The target is a PEP-CTERM sorting domain-containing protein from Thalassomonas.

Target sequence: MRNFLILLAFLTGFNAHAGLIDIDLSAGQVLPGETLDITVTARDFGEFDYFDLDFTFDTTIFALDLGSIVTDLDPFGFVTSQTATGLAISFIDFAANSGDFLLAGFTLTALSPGSSSFTFQPDGSFYAPGNPTPLAGIDLSATASAQVLAQVPEPAGSALLLLSLAGLAFSRRVKR

Starting binder: SDDSERNREQMAEIMIEYAEDIKEELEENPDADDDERREIAESLLKLLKTTPVSREERRLVFAIIHALAN

Co-folded model of the target and the binder:
């Protein structure tokens, strides 16, 4: 009976996620020159002391503010670099981390009209202390999208409507 | 291009060899101070962060450095 319980726990472990990453955006649509805040949150992580991740977005549509990057992870181990396709994030620490934490928060500036997705490359990996095999079951499938709108000129009709209302108000004053 | 790749590979080999040599020296002295081991590991990690190596190479070197700290 004990061996069956150990086997059952082992089998259920194979189907569980070891960690999940969420991507949250402050808005779905912005104008050129406006900012978009991105929050990357880790949940239910097992122990790890090392990872490499590539975060991808269209760098012709959004520009990263490198100085805006924040994390819950120890700054000693936290390394970021801007790439042609987005942002590379790495972490190396002698003490293990686990659980729920802010992996990275940062700000983008909208450059040009267009649509961008926000995704992690699937070859990203996390490693437990002393284990050369990547953590199994990490879910990097989160995705988000945002659009930079073309600036729309104020409609001439709105201006004409306002002038028409002002004219009507003036006319009523004069005519009784 | 070819020269850049060869130089990067040479730096990675030197870094790996250096970290392995230090690990072997500390293993031959099992009474080495835990604080000293951690200070050496931290210095090597700072060097690794500035060394132009691939992600695979960095992971391999980190495994050696991590073993020094533990």
């Amino acid at each position: 009976m004990r061996n069956f319980l150990i086997l059952l726990a082992f089998l259920t472990g194979f189907n569980a996620h070891a960690g999940l990453i969420d991507i949250d955006l402050s808005a779905g649509q912005v104008l050129p020159g406006e900012t978009l805040d991105i929050t990357v949150t880790a949940r239910d992580f097992g122990e790890f002391d090392y990872f490499d991740l590539d975060f991808t977005f269209d760098t012709t549509i959004f520009a990263l503010d490198l100085g805006s990057i924040v994390t819950d992870l120890d700054p000693f181990g936290f390394v970021t670099s801007q790439t042609a396709t987005g942002l590379a994030i790495s972490f190396i620490d002698f003490a293990a981390n686990s659980g729920d934490f802010l992996l990275a928060g940062f700000t983008l500036t909208a450059l040009s009209p267009g649509s961008s997705s926000f995704t992690f490359q699937p070859d990203g990996s996390f490693y437990a202390p002393g284990n050369p095999t990547p953590l199994a079951g990490i879910d990097l499938s989160a995705t988000a999208s945002a659009q930079v709108l073309a600036q729309v000129p104020e409609p001439a009709g709105s201006a004409l409507l306002l002038l028409s209302l002002a004219g009507l108000a003036f006319s009523r004053r004069v005519k009784r | 291009s070819d020269d850049s790749e060869r130089n990067r590979e040479q730096m990675a080999e030197i870094m790996i060899e250096y970290a392995e040599d230090i690990k072997e020296e500390l293993e031959e002295n099992p009474d080495a101070d835990d604080d000293e081991r951690r200070e050496i590991a931290e210095s090597l990690l700072k060097l690794l962060k500035t060394t132009p190596v691939s992600r695979e190479e960095r992971r391999l070197v980190f495994a050696i450095i991590h073993a020094l700290a533990n």

Every structure and outcome that follows is a computed prediction, and none has been measured.

## Step 1: Position 25

We begin with E25->A in the binder's first helix. The starting design has no reliable placement on the target, so E25 has no contacts to describe.

The variant scores about level with the start and is set aside. It still has no clear site.

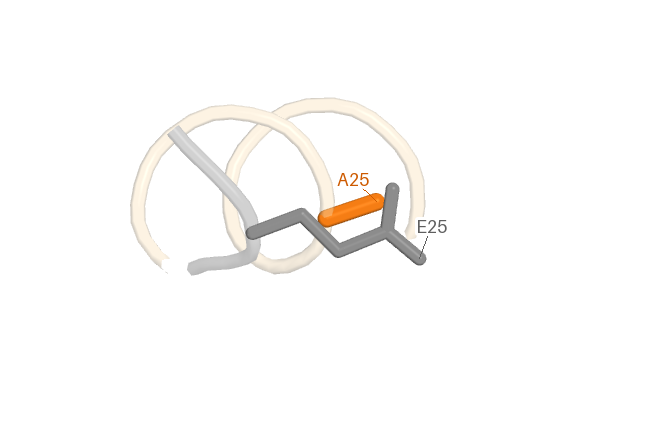
E25->A, with the old side chain gray and the new one orange; target residues, blue in close-ups, are too distant to appear. Here and below, any dashes link polar atoms that lie close in one sampled model; the text goes by what most predictions agree on, which may be fewer bonds.

## Step 2: Position 45

Next comes L45->I in helix 2, again with no contacts to go on.

This scores above the start and becomes the best design so far. The binder now has a definite pose, with I45 against the target's F76 and I92. Isoleucine branches closer to the backbone than leucine, and that shape may fit this hydrophobic patch better.

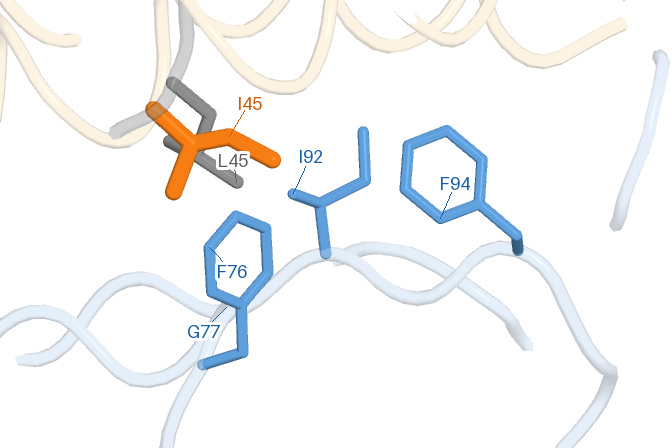
L45->I near target F76, I92 and F94, with the old binder laid onto the new pose.

## Step 3: Positions 48, 55 and 69

Now take L48->E, R55->Q and A69->V together. L48 grazes the target's V79, R55 forms salt bridges with its D54 and D123, and A69 rests on its F94.

The result falls far below the best design so far, with no dependable pose. Removing a positive charge and adding a negative one probably suits this acidic surface poorly, though no mutation is isolated.

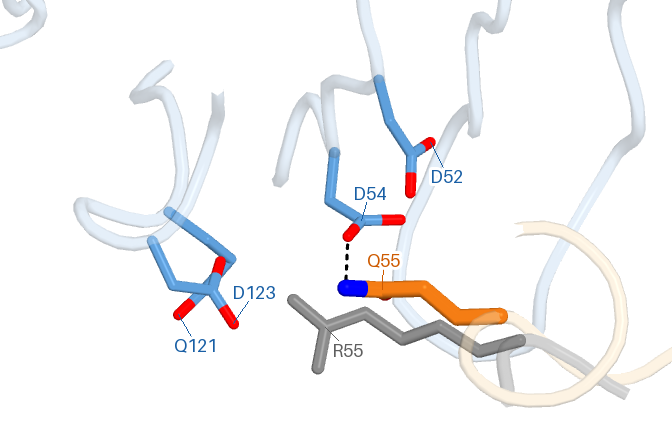
R55->Q beside target D52, D54, Q121 and D123.

## Step 4: Positions 38, 45 and 63

Here we have R38->K, I45->F and A63->E. On the target, R38 touches F94, I45 touches F76 and I92, and A63 just reaches Y50.

This variant scores far below the best design so far and cannot be placed reliably. Phenylalanine may crowd the patch that isoleucine fits, but either companion could share the blame.

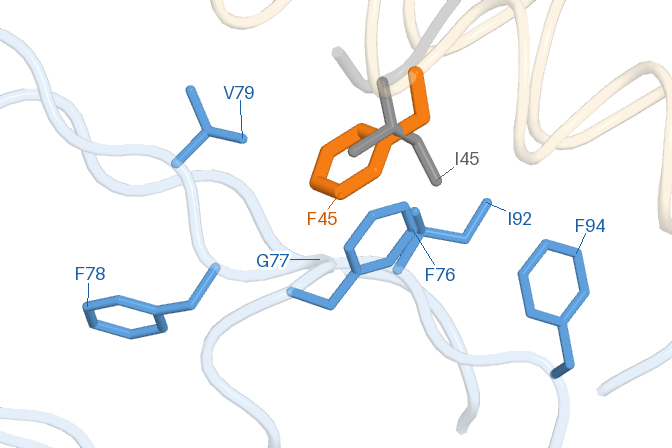
I45->F near target F76, I92 and F94, with the variant laid onto the earlier pose.

## Step 5: Positions 45, 55, 65 and 66

This step combines I45->F, R55->N, I65->M and H66->W. I45 sits on the target's hydrophobic patch, R55 pairs with its aspartates, and I65 meets its I92. H66 lies against target Y50, I92 and Y127, hydrogen bonding to D49 and the A128 backbone.

We land far below the best design so far, and the pose becomes uncertain. Added bulk and lost polar contacts are both plausible causes.

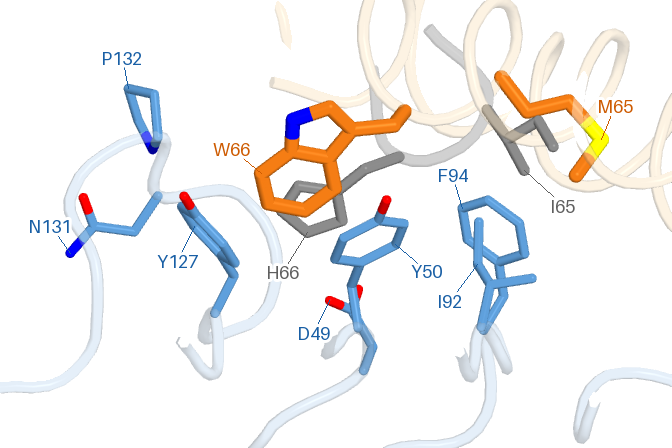
H66->W and I65->M near target D49, Y50, I92 and Y127.

## Step 6: Position 46

What about reversing a charge? K46->E changes a binder lysine that leans on target F76.

It scores about the same as the best design so far and is not adopted. Glutamate leans on F76 too, suggesting that this contact depends more on the side chain's carbon stem than on its charge.

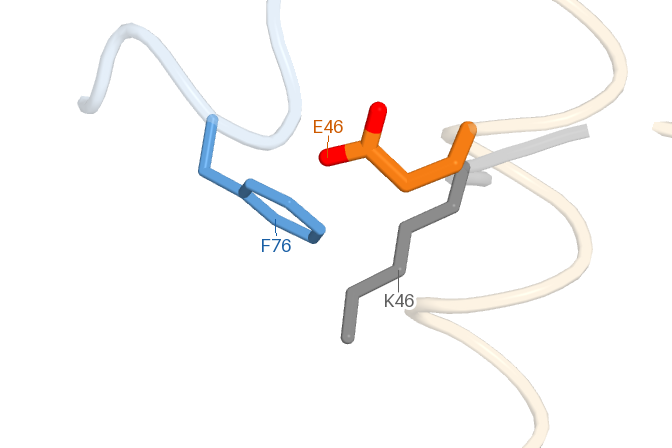
K46->E beside target F76.

## Step 7: Positions 38, 41, 42 and 48

Along helix 2 come R38->E, A41->I, E42->T and L48->H. R38, A41 and E42 surround target F94, E42 also meets F76, and L48 brushes V79.

The combination scores below the best design so far, without a trustworthy pose. Reshaping the surface around F94 may spoil its fit.

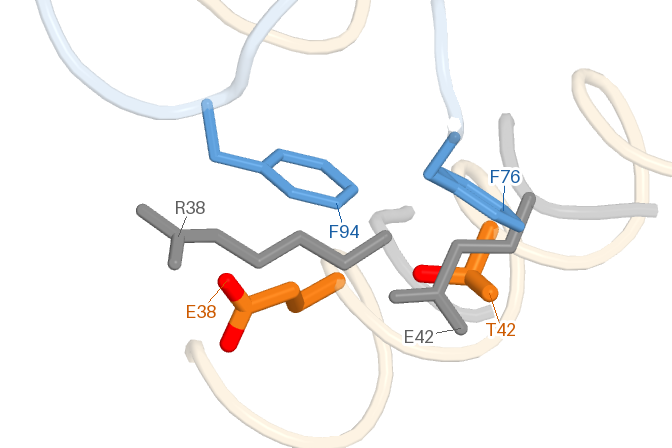
E42->T and R38->E beside target F76 and F94.

## Step 8: Position 62

F62->Y adds a hydroxyl to a helix 3 ring nestled among the target's Y50, V79, S90 and I92.

Tyrosine scores below phenylalanine, and the binder loses its clear placement. A largely hydrophobic pocket may accommodate the polar tip poorly.

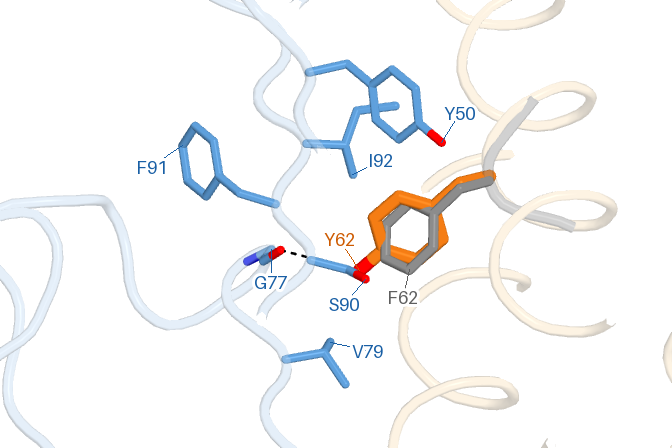
F62->Y among target Y50, V79, S90 and I92.

## Step 9: Position 69

Near the end of helix 3, A69->K replaces an alanine that touches target F94.

The variant scores above the best design so far, so K69 joins I45. Lysine keeps the F94 contact, reaches target I92 and D93, hydrogen bonds to the D93 backbone and forms a salt bridge with D49. Its long stem and positive tip seem well matched to a spot where hydrophobic and acidic residues meet.

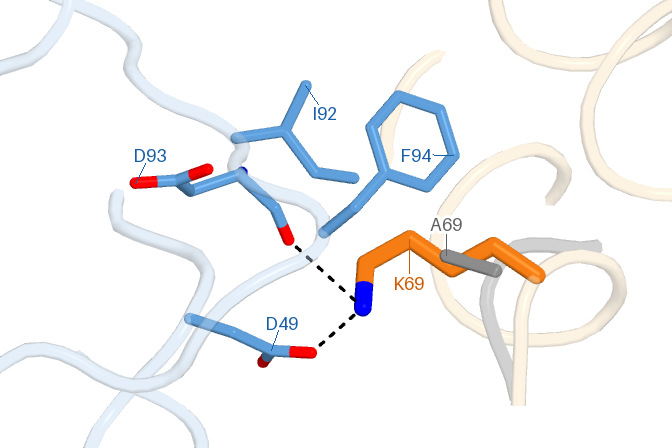
A69->K with target D49, I92, D93 and F94.

## Step 10: Positions 38, 62 and 65

Consider R38->H, F62->Y and I65->Q. R38 contacts target F94, F62 occupies the pocket beside Y50, and I65 covers I92.

Together they score far below the best design so far, and no reliable pose emerges. More polar side chains around I92 are a likely cost, although their effects cannot be separated from that of H38.

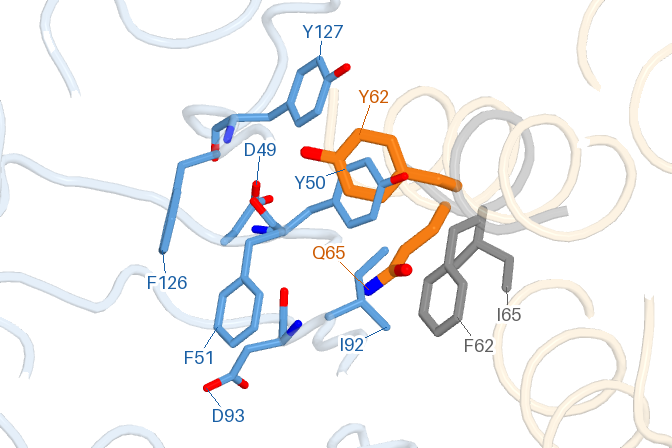
F62->Y and I65->Q near target Y50 and I92, with the variant laid onto the earlier pose.

## Step 11: Positions 38, 49, 58 and 59

The mutations are R38->L, K49->E, R58->H and R59->K. R38 touches target F94, while K49 touches F76 and V79 and hydrogen bonds to the P75 and F76 backbone. R58 and R59 form salt bridges with target D52 and D54, with R58 also bonding to S90 and R59 to D123.

This scores below the best design so far, in a different pose. L38 and E49 make no lasting contact, H58 hydrogen bonds to target Y50, and K59 moves to Y50, S125 and Y127. Less positive charge may loosen the predicted hold on the aspartates.

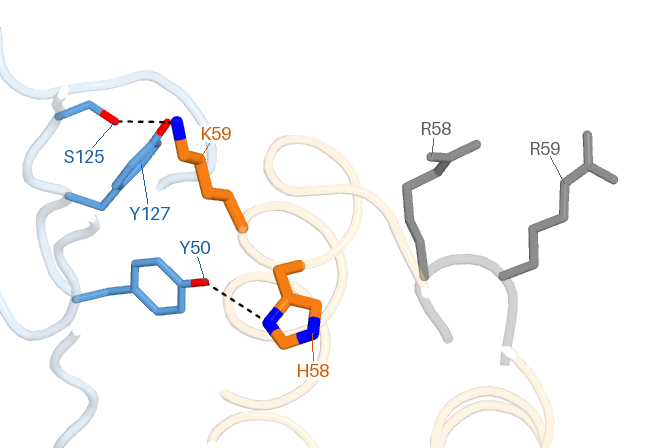
R59->K and R58->H near target Y50, S125 and Y127, with the old binder laid onto the new pose.

## Step 12: Position 62

F62->Y returns alone, now with K69 present. The phenylalanine still contacts target Y50, V79, S90 and I92.

Again it comes in below the best design so far. Y62 hydrogen bonds to the target's G77 backbone and touches F91, but leaves V79, and binder R58 loses its salt bridge with D54. The new bond apparently fails to repay the disturbed fit.

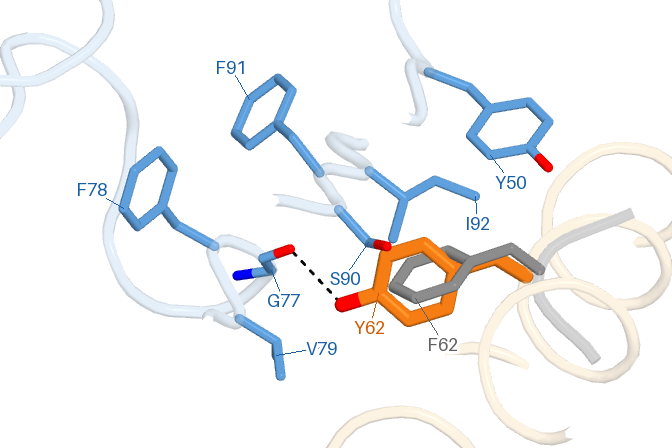
F62->Y with target Y50, G77, V79, F91 and I92.

## Step 13: Positions 55, 59, 62 and 69

Helix 3 receives R55->L, R59->G, F62->W and K69->R. R55 and R59 pair with the target's aspartate cluster, F62 fills its pocket, and K69 links to its D49.

The variant drops far below the best design so far, with no settled pose. Lost salt bridges, an oversized ring and a helix-weakening glycine could each contribute.

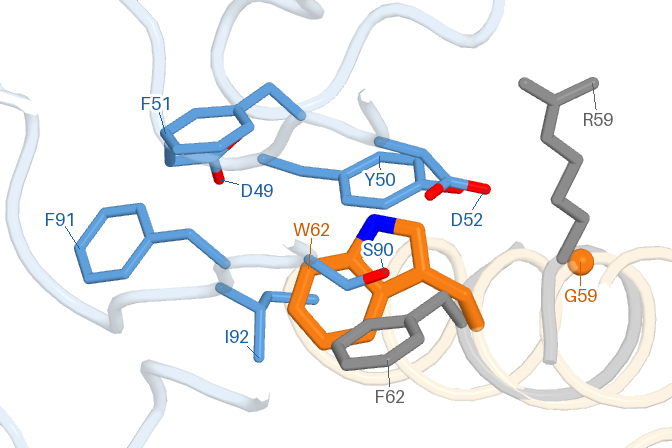
F62->W and R59->G near target Y50, D52, S90 and I92, with the variant laid onto the earlier pose.

## Step 14: Positions 14, 46 and 66

Next are I14->L, K46->E and H66->R. I14 has no persistent target contact, and K46 touches target F76. H66 meets target Y50 and Y127 and hydrogen bonds to D49 and the A128 backbone.

This set scores above the best design so far, and all three mutations carry forward. L14 stays off the interface and E46 keeps F76. R66 trades the D49 bond for one to the target's N131 backbone. Since K46->E made little difference earlier, arginine's reach or an internal effect of L14 may explain the gain.

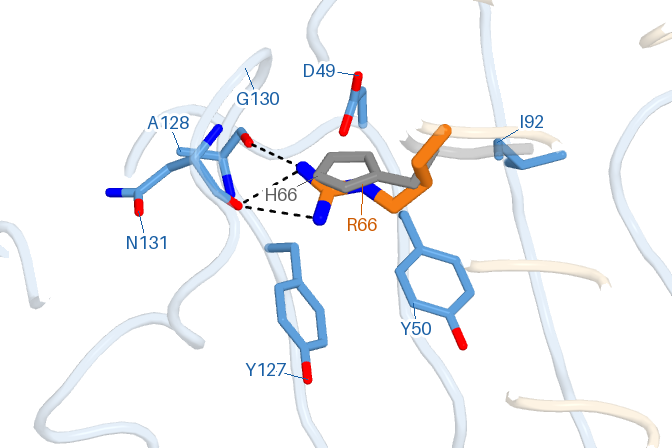
H66->R near target D49, Y50, Y127, A128 and N131.

## Step 15: Position 66

R66->E reverses the charge of the residue now touching target Y50 and Y127 and bonding to the A128 and N131 backbone.

Glutamate scores far below arginine. It sits close to the target's negative D49, making repulsion a likely cause, along with the loss of arginine's contacts. Binder E42 also slips off F94.

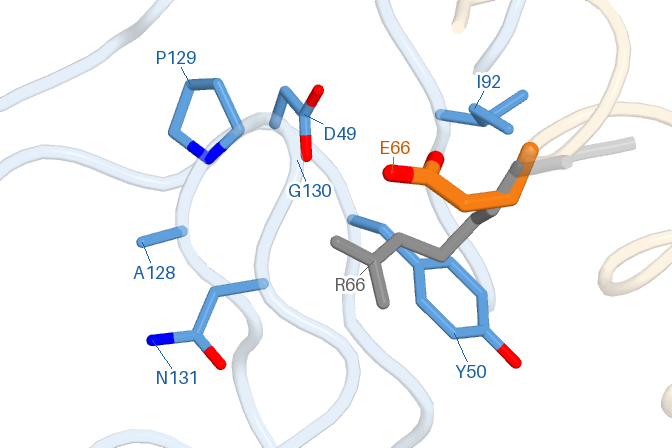
R66->E near target D49, Y50, A128 and N131.

## Step 16: Position 62

F62->S puts a small polar side chain where the ring meets target Y50, V79, S90 and I92.

That places the variant below the best design so far. Serine retains only Y50. Binder L48 gains contact with V79, while R58 loses its bond to S90. The pocket is probably left underfilled.

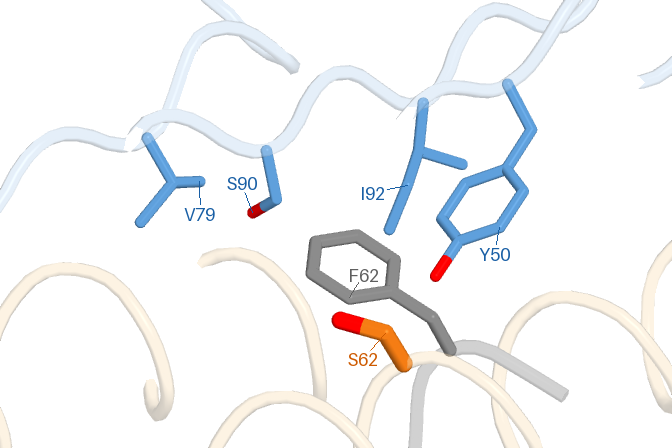
F62->S among target Y50, V79, S90 and I92.

## Step 17: Position 58

R58->H now appears alone. The arginine forms salt bridges with target D52 and D54 and a hydrogen bond with S90.

The outcome is far below the best design so far. Histidine touches V79 and keeps the S90 bond, but loses the salt bridges. Binder R55 shifts from target D123 toward D52, L53 and A88. The rigid ring may fit awkwardly, though the contacts do not establish how much the lost charge matters.

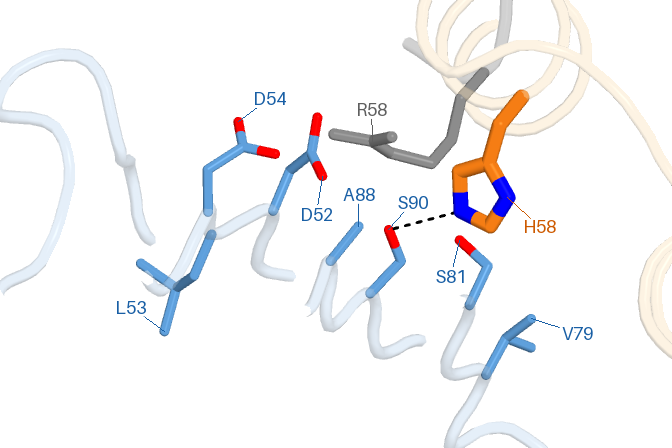
R58->H near target D52, D54, V79 and S90.

## Step 18: Positions 9, 53, 58 and 66

Here the mutations are E9->R, V53->L, R58->Q and R66->H. Binder E9 and V53 make no regular target contact. R58 engages target D52, D54 and S90, and R66 engages Y50, Y127, A128 and N131.

The combination scores above the best design so far and is kept. Q58 only skims V79 and S90, while H66 regains its D49 bond and keeps Y50 and A128. Binder I45 gains target F94, L48 settles onto V79, and R55 swaps D123 for D52, whose salt bridge with R59 is lost. Flexible glutamine may let R55 take over the role of R58, and R9 may improve the overall charge match, but no single mutation can take the credit.

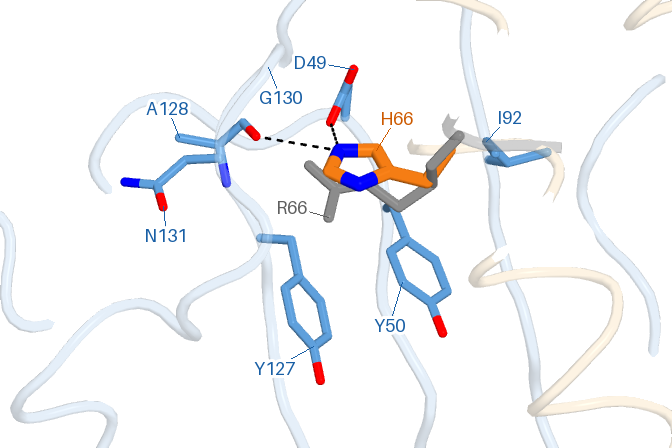
R66->H near target D49, Y50, Y127, A128 and N131.

## What the predictions favor

The design from step 18 is the best overall, scoring far above the start with a confidently predicted interface. It carries E9->R, I14->L, L45->I, K46->E, V53->L, R58->Q and A69->K.

Final binder: SDDSERNRRQMAELMIEYAEDIKEELEENPDADDDERREIAESLIELLKTTPLSREEQRLVFAIIHALKN

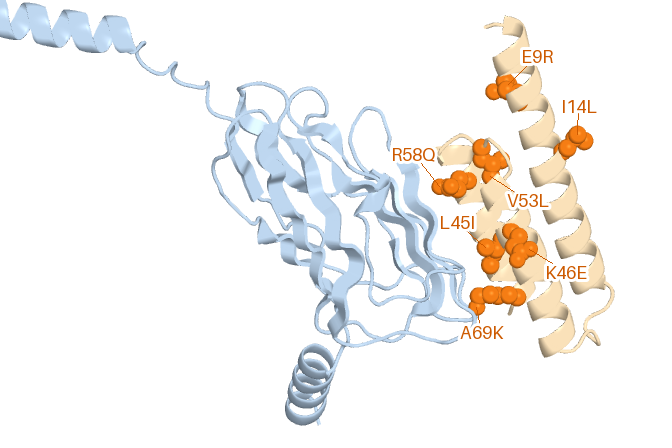
The final complex, with the target pale blue, the binder pale orange and side chains that differ from the start as orange spheres.

The predictions favor a closely fitted hydrophobic center. Isoleucine at binder position 45 covers target F76, I92 and F94, supported by positions 38, 41, 42, 46 and 65, while L48 and K49 meet V79. Position 62 does best with phenylalanine among the residues tried, filling the pocket formed by target Y50, V79, S90 and I92.

Around that center, they favor partners for the target's acids and exposed backbone. Binder R55 and R59 engage the D52, D54 and D123 cluster, and lysine at 69 reaches D49. Position 66 suits a hydrogen bond donor, either histidine or arginine. Position 58 accepts arginine or, alongside the other final mutations, glutamine.

They disfavor tyrosine or serine at 62, glutamate at 66 and histidine at 58. On the less certain evidence of combined mutations, they also argue against bulkier rings in the hydrophobic center and against removing the positive charges at 55 and 59.